# Designing a minibinder for a transglycosylase SLT domain

How can a small protein grip a surface that offers little charge and several very small side chains? That is the problem at this site on a transglycosylase SLT domain-containing protein from Candidatus Levybacteria: a short, mostly nonpolar helical stretch bordered by loops.

Target sequence: MPALVQQADSTGYDEIYKQAGEKYGVPWQILYGLHLTETGQRDGVIYNGQGSGARGPMQFMPGTFIAYAADGDGDGVPNIDNAKDAIYTAANYLAKHGSLNNGLRSYGGNTPGVLSAARTKGFDQ

Starting minibinder: QLSPETRRDVEEKVRLIERFLRGNPEFSIDGVAEAFLAVARKNGIDFSRSDVRRIVERVKSESGGVYDVQRIWRELEKLL

Here is the predicted structure of the unmutated complex.
């Protein structure tokens, strides 16, 4: 077969990654990679097992989440335990570091895993 | 001293701190101080960690053990 089916979106989050990525000018596949490597694309209250105080689907420190919560308020209060809000906040966070590489370094975690995951969705950087 | 844009963002984020603490009233003094430091740093404001922590602790003590977030910001603003 000359055309290969891209990895299916079994979670339904790809549209959210694309919307957040478009809004903040970051590759949506990186947001997918972060969500996957931080919590396996979970939603809701998720505590960090290392006791760092990081929390939620994207494993933000609460103060960092608050500082980078979306600049334009949409429909409500940003919630660190809500996957959509956390994904948008991660996109904003990454956009504010001058380059994607700087943003990923500042985010911490597993940058090689993020890049590997993003490439399964067509990321080519 | 703060540009209108910076003041607007800081005040918005301070209200978010306030809402977060209503749902998390047992949040630590260090955690609250880090939240104010993160908001300040994002906006180019370089507060001393020790000053922020001291103000958070003092205001909490004077407010019956409750985080009076708007008062904390007013006290921090005096340092600008």

All structures and outcomes here are computed predictions, and none comes from an experiment.

The target's helical stretch presents Pro62, Gly63, Ile66, Ala67 and Tyr68, while its loops supply Arg55, Val77, Pro78 and Ile80. The binder faces them with Lys13, Leu16, Ile17, Arg19 and Phe20 from its first helix, Asn24 and Phe27 from a loop, and Ala38, Val39 and Lys42 from its second helix. Each round makes substitutions in the template, the best binder so far, and is judged against it.

## Around the target's Pro62 and Gly63

Round 1. What do Ile17Phe, Phe20Leu and Lys42Pro do?

Result: The variant ranks lower, and its pose shifts. Phe17 still meets target Ile66, while Leu20 trades target Pro62 for Ile80. Pro42 loses the lysine's contacts with target Ala67 and Tyr68, and proline may also disturb the second helix.

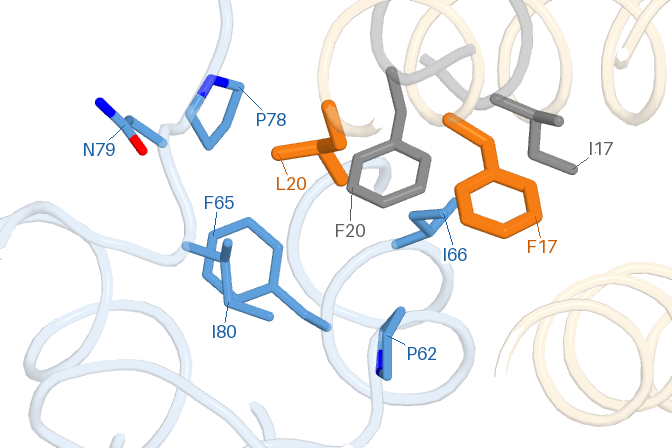
Phe20Leu and Ile17Phe near target Pro62, Ile66 and Ile80, with old side chains gray, new ones orange and target residues blue. Throughout, dashed lines are the polar contacts of just the one model drawn; the discussion ignores those that don't recur across predictions.

Round 2. How does the binder respond to Glu18Ala and Ala35Met?

Result: The pair is predicted to be strongly advantageous and becomes the template. Ala35 only grazes target Gly63, whereas Met35 packs against both Gly63 and Pro62. Methionine plausibly fills the space over the glycine. Position 18 makes no steady contact before or after, though its contribution cannot be excluded.

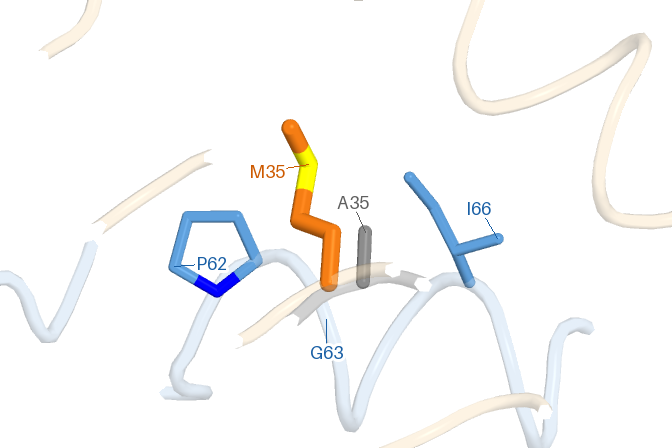
Ala35Met beside target Pro62, Gly63 and Ile66.

Round 3. What follows from Phe20Met and Met35Arg?

Result: The design ranks far lower, with no reliable binding pose. Both original side chains cover target Pro62, and arginine may be ill suited to this nonpolar spot.

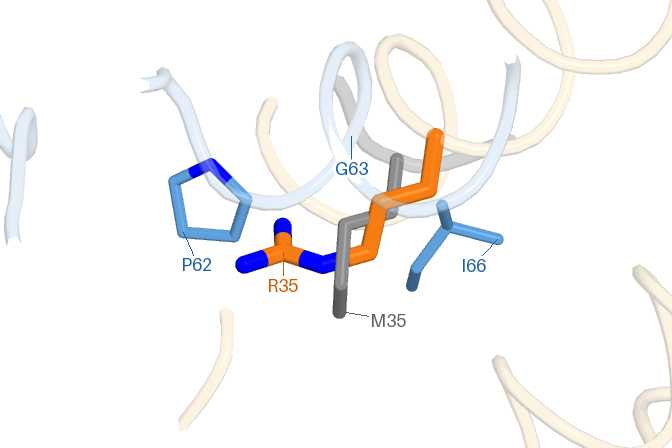
Met35Arg with target Pro62, Gly63 and Ile66.

## Along the target's Ile66 and Ala67

Round 4. How do Asn24Glu and Val39Met fare?

Result: They are predicted to be very damaging. Glu24 turns a hydrogen bond with target Arg55 into a salt bridge, but Met39 loses valine's contact with target Ala67. An exposed ion pair may be poor compensation for close packing.

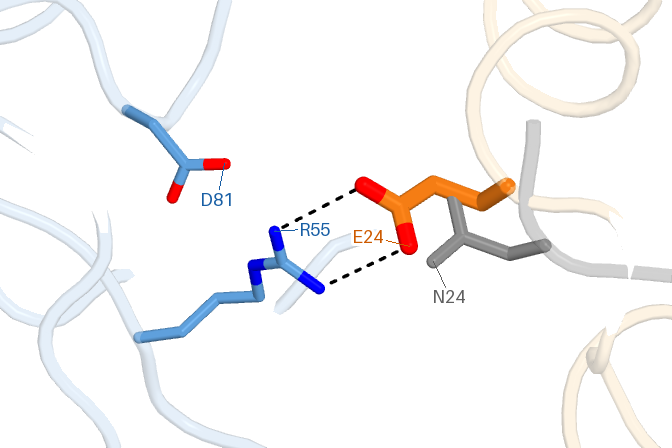
Asn24Glu near target Arg55 and Asp81.

Round 5. What happens with Lys13Met, Leu16Tyr and Met35Gln?

Result: The ranking falls steeply, and the binder cannot be placed with confidence. The template's packing on target Ile66 (Lys13, Leu16), Pro78 (Leu16), and Pro62 and Gly63 (Met35) is altered all at once, so the cause is unresolved.

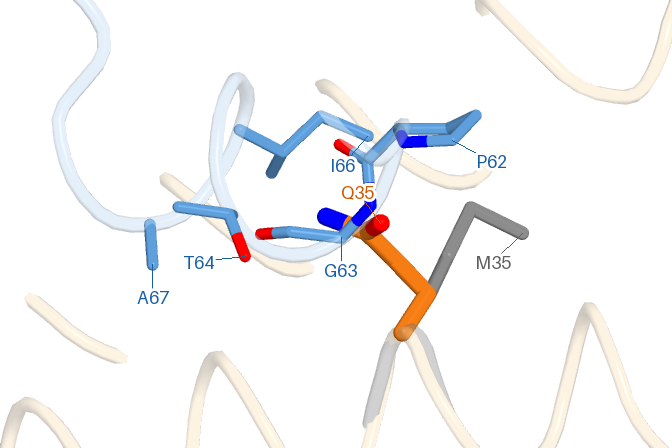
Met35Gln, laid onto the template's pose, near target Pro62, Gly63 and Ile66.

Round 6. What is the effect of Leu16Pro and Ile17Val?

Result: The predicted damage is severe, leaving no dependable pose. Both original residues touch target Ile66. Proline lacks the backbone hydrogen-bond donor a helix needs, and valine has less reach than isoleucine.

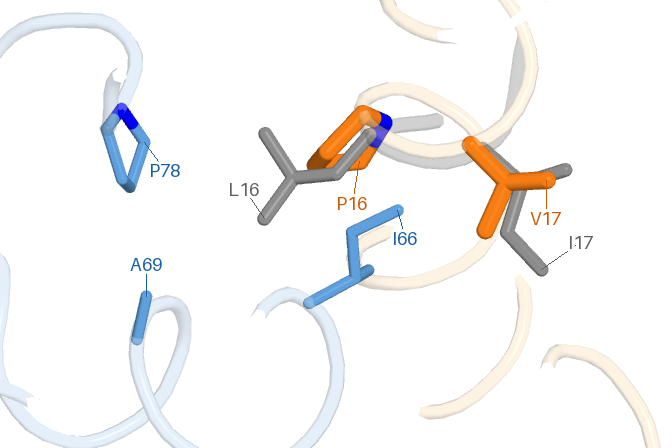
Leu16Pro and Ile17Val facing target Ile66, Ala69 and Pro78.

Round 7. Where do Lys13Ala and Lys42Ser leave the design?

Result: It ranks much lower. Ala13 only brushes target Ile66, and Ser42 scarcely reaches target Ala67 and Tyr68. The lysines probably serve as packing residues through their long hydrocarbon stems.

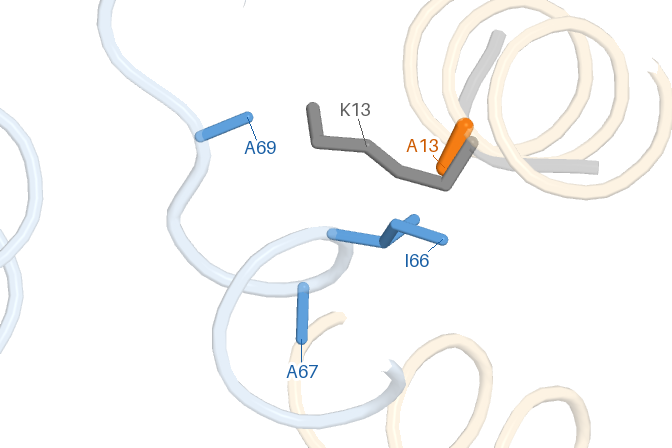
Lys13Ala beside target Ile66, Ala67 and Ala69.

Round 8. What comes of Met35Tyr and Val39Phe?

Result: The pair ranks far below the template and yields no trustworthy pose. Rigid rings may be too bulky where Met35 lies against target Pro62 and Gly63, and Val39 against target Ala67.

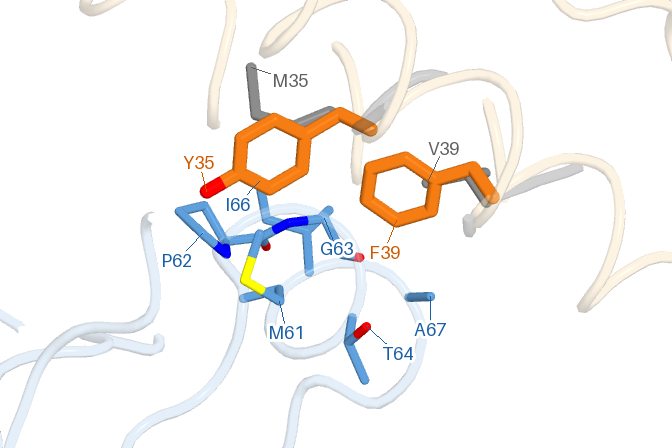
Met35Tyr and Val39Phe, laid onto the template's pose, by target Pro62, Gly63 and Ala67.

Round 9. How do Lys13Ala, Phe20Met and Ile45Leu compare?

Result: Together they are predicted to be highly damaging. Met20 keeps target Pro62 and Ile66 and adds Ile80, but Ala13 hardly meets Ile66, and binder Val39 loses target Ala67. Loop position 45 has no steady contact either way. The added contact apparently cannot offset the losses.

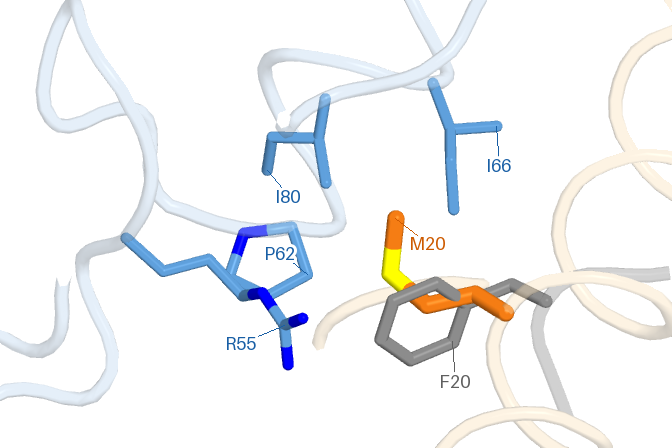
Phe20Met among target Pro62, Ile66 and Ile80.

Round 10. What about Lys13Ala and Lys42Ser with Ile55Val?

Result: This variant also ranks far lower. Ala13 skims target Ile66 and Ala70, while Ser42 retains target Tyr68 but loses Ala67. Binder position 55, in the third helix, has no steady target contact, and changing it does not rescue the shortened side chains.

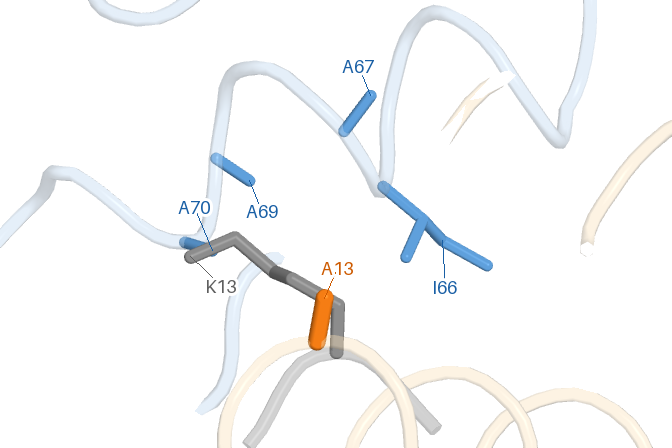
Lys13Ala near target Ile66, Ala67 and Ala70.

## The binder's first helix and adjoining loop

Round 11. What do Arg19Ala and Phe20Ala change?

Result: The design ranks lower. Ala19 still packs against target Val77, but Ala20 loses target Pro62 and barely reaches Ile66. Binder Leu16 leaves Ile66, Met35 trades Pro62 for Ile66, and Asn24 loses its bond to target Arg55. The ring may therefore help position its neighbours.

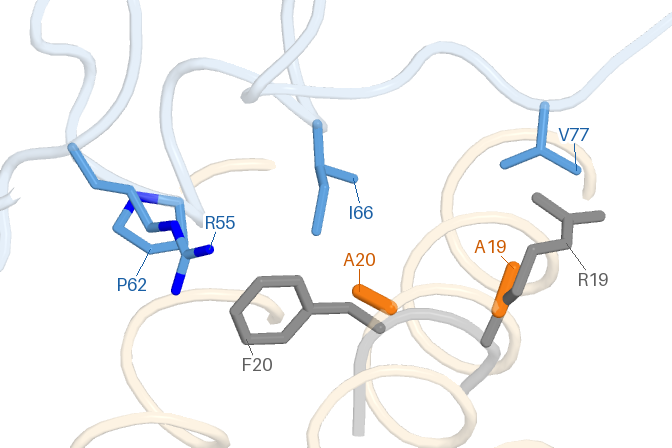
Phe20Ala and Arg19Ala with target Pro62, Ile66 and Val77.

Round 12. How does the interface take Phe20Glu, Asn24Gln and Ala38Gly?

Result: Heavy damage is predicted, and the pose is uncertain. A charge replaces the ring on target Pro62 and Ile66, the partner of target Arg55 lengthens, and the methyl group on target Gly63 disappears. Glycine may also loosen the binder's helix.

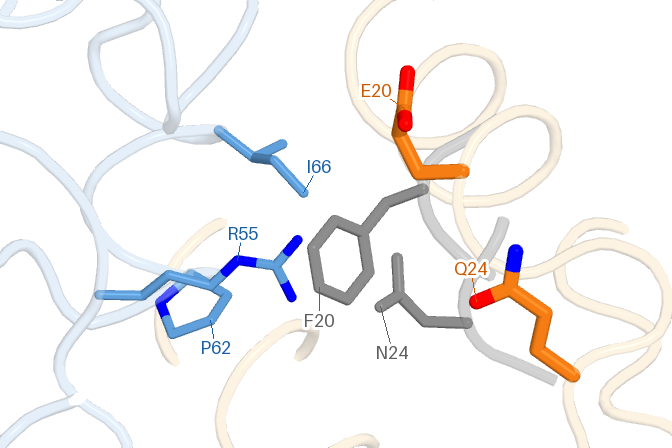
Phe20Glu and Asn24Gln, laid onto the template's pose, near target Arg55, Pro62 and Ile66.

Round 13. What happens with Arg19Ala, Met35Gln and Lys42Ala?

Result: The variant drops far down the ranking, without a convincing pose. Side chains shorten opposite target Val77, Ala67 and Tyr68, and a polar amide replaces methionine over target Pro62 and Gly63. Lost nonpolar packing is a plausible cause.

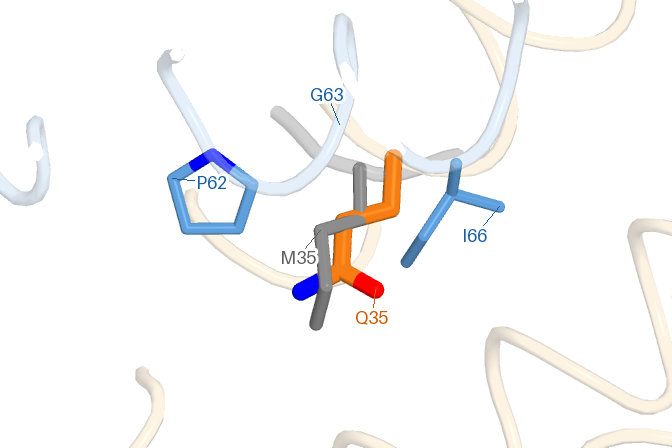
Met35Gln beside target Pro62, Gly63 and Ile66.

Round 14. How do Thr6Ile, Ile17Met and Phe27Glu fare?

Result: The set is predicted to be advantageous and becomes the template. Met17 keeps the contact with target Ile66, which binder Met35 now joins and Leu16 largely leaves. Glu27 gives up target Pro62, and position 6 has no steady contact before or after. Repacking around Ile66 may help, but no substitution can be credited alone.

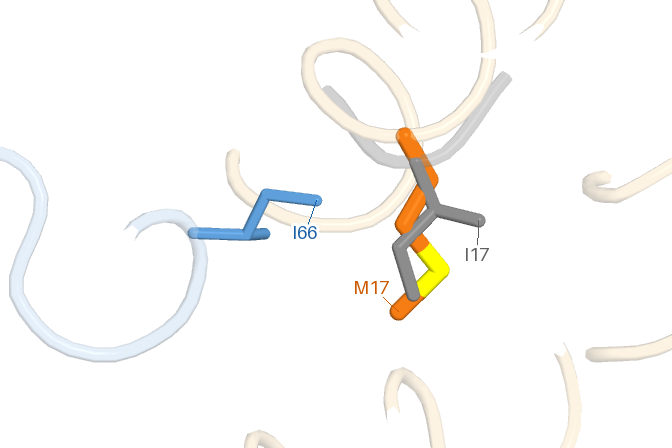
Ile17Met against target Ile66.

## The edges at the target's Arg55 and Tyr68

Round 15. What is the effect of Asn24Ser and Lys42Tyr?

Result: They are predicted to be tolerated, ranking about level, so the template stays. Ser24 preserves the hydrogen bond to target Arg55, and Tyr42 the packing on target Ala67 and Tyr68. Binder Lys13 gains a hydrogen bond to Ala67's backbone and Leu16 packs against target Pro78, without evident benefit.

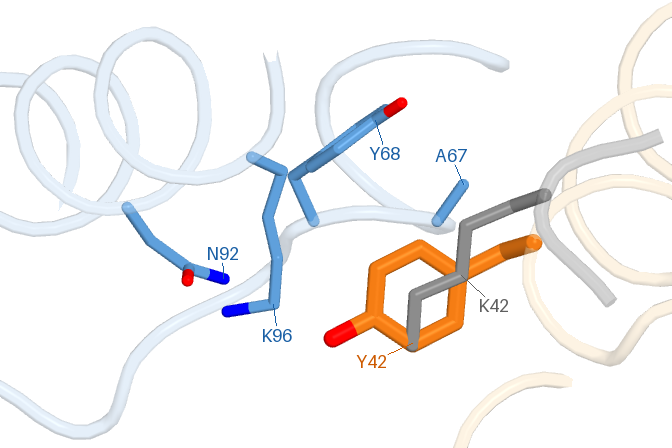
Lys42Tyr near target Ala67, Tyr68 and Lys96.

Round 16. And Asn24Asp with Lys42Trp?

Result: This pair ranks far lower. Asp24 forms a salt bridge with target Arg55, Trp42 adds target Lys96 to its Ala67 and Tyr68 contacts, and binder Lys13 bonds to Ala67's backbone. Yet binder Val39 loses Ala67, as in rounds 4 and 9, suggesting that this contact outweighs gains at the edges.

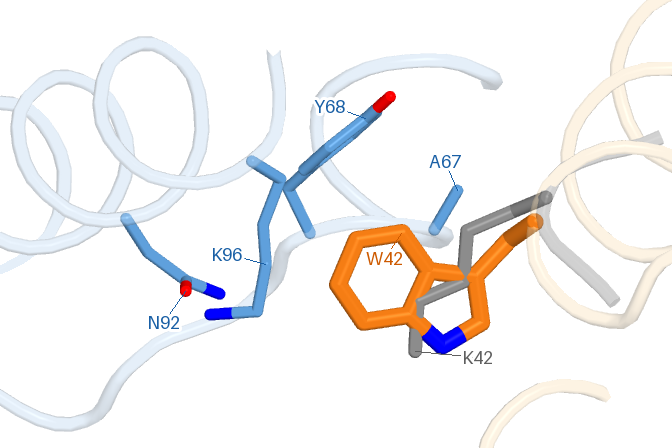
Lys42Trp near target Ala67, Tyr68 and Lys96.

Round 17. What follows from Phe20Leu and Glu77Leu?

Result: A large loss is predicted. Leu20 packs on target Ile66 instead of Pro62, binder Val39 gains Ile66, and Asn24 loses its bond to target Arg55. Binder position 77, in the fourth helix, makes no steady contact, so uncovering Pro62 is the likelier cause.

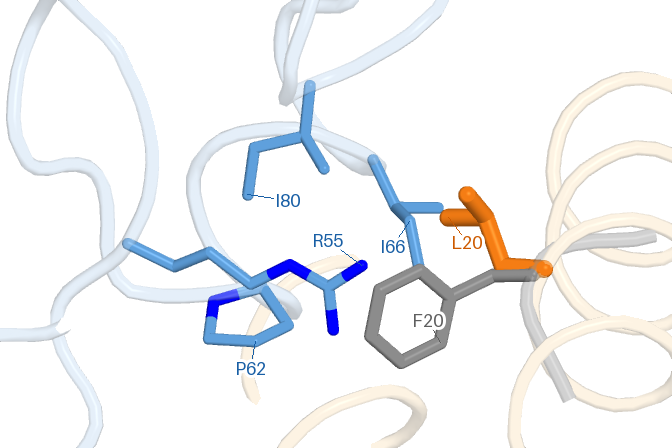
Phe20Leu among target Arg55, Pro62 and Ile66.

Round 18. What do Met17Trp and Lys42Trp do?

Result: They are predicted to be severely damaging, and no reliable pose emerges. Large indole rings may crowd the places where methionine meets target Ile66 and lysine meets target Ala67 and Tyr68.

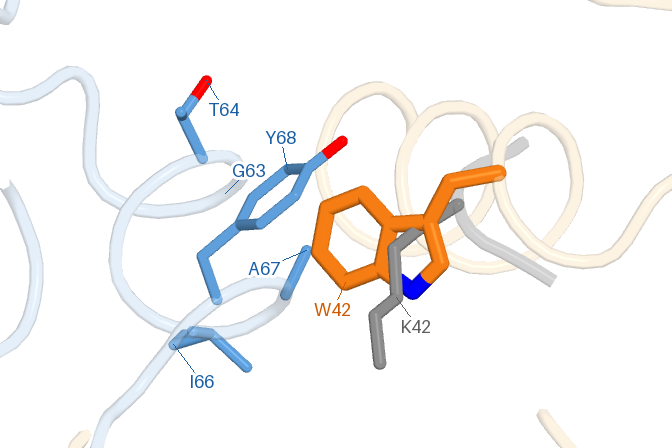
Lys42Trp, laid onto the template's pose, by target Ile66, Ala67 and Tyr68.

Round 19. How do Leu16Met, Arg19Lys and Phe20Glu compare?

Result: The variant ranks lower. Met16 firms up light contacts with target Ile66, Ala69 and Pro78, while Lys19 only grazes target Val77. Glu20 keeps target Pro62, adds Ile66 and forms a salt bridge with Arg55, but binder Asn24 loses Arg55 and Met35 loses Ile66. Partly burying a carboxylate may cost more than the bridge returns.

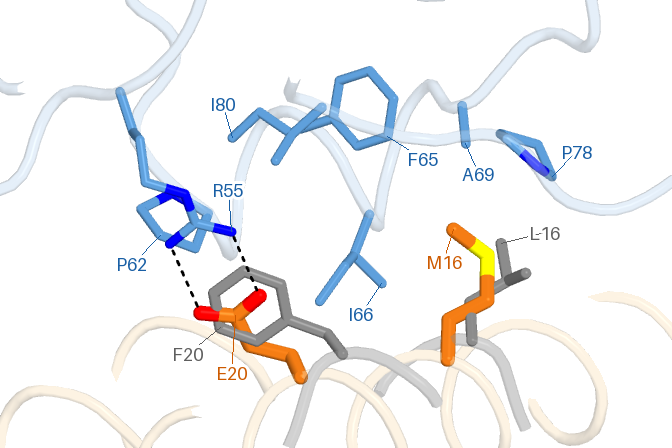
Phe20Glu and Leu16Met near target Arg55, Pro62, Ile66 and Pro78.

## The whole interface

The best design comes from round 14 and carries Thr6Ile, Ile17Met, Glu18Ala, Phe27Glu and Ala35Met. It ranks far above the start, with a confidently predicted interface.

Final minibinder: QLSPEIRRDVEEKVRLMARFLRGNPEESIDGVAEMFLAVARKNGIDFSRSDVRRIVERVKSESGGVYDVQRIWRELEKLL

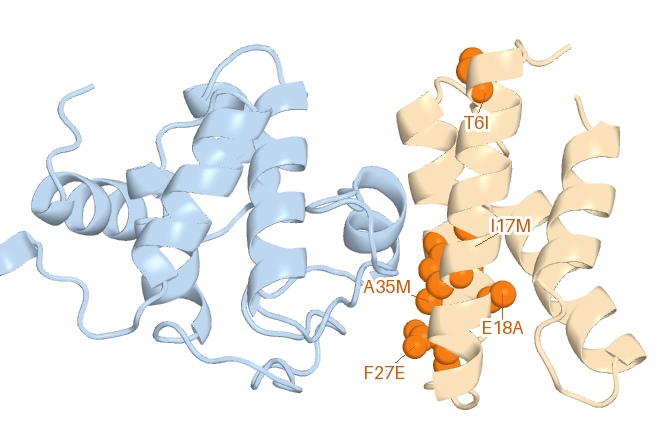
The final complex, with the target pale blue, the binder pale orange and side chains that differ from the start as orange spheres.

The predictions favor close nonpolar packing along the target's short helix: flexible methionines at binder positions 35 (on Gly63 and Ile66) and 17 (on Ile66), a phenyl ring at 20 (on Pro62), and compact Ala38 and Val39 (on Gly63 and Ala67). Around this core, they favor side chains with reach: lysine at binder position 13 for Ile66 and Ala67, arginine at 19 for Val77, and lysine or tyrosine at 42 for Ala67 and Tyr68. A small, neutral hydrogen-bonding residue at 24, asparagine or serine, suits target Arg55.

Because substitutions are always tested in groups, the cautions are inferences. The predictions argue against helical prolines, polar residues at binder position 35, any tested replacement of Phe20, shortened side chains at 13 and 42, aromatic rings at 17, 35 or 39, and tryptophan at 42. No variant that gains a salt bridge to target Arg55 ranks higher, and each gives up nonpolar packing elsewhere.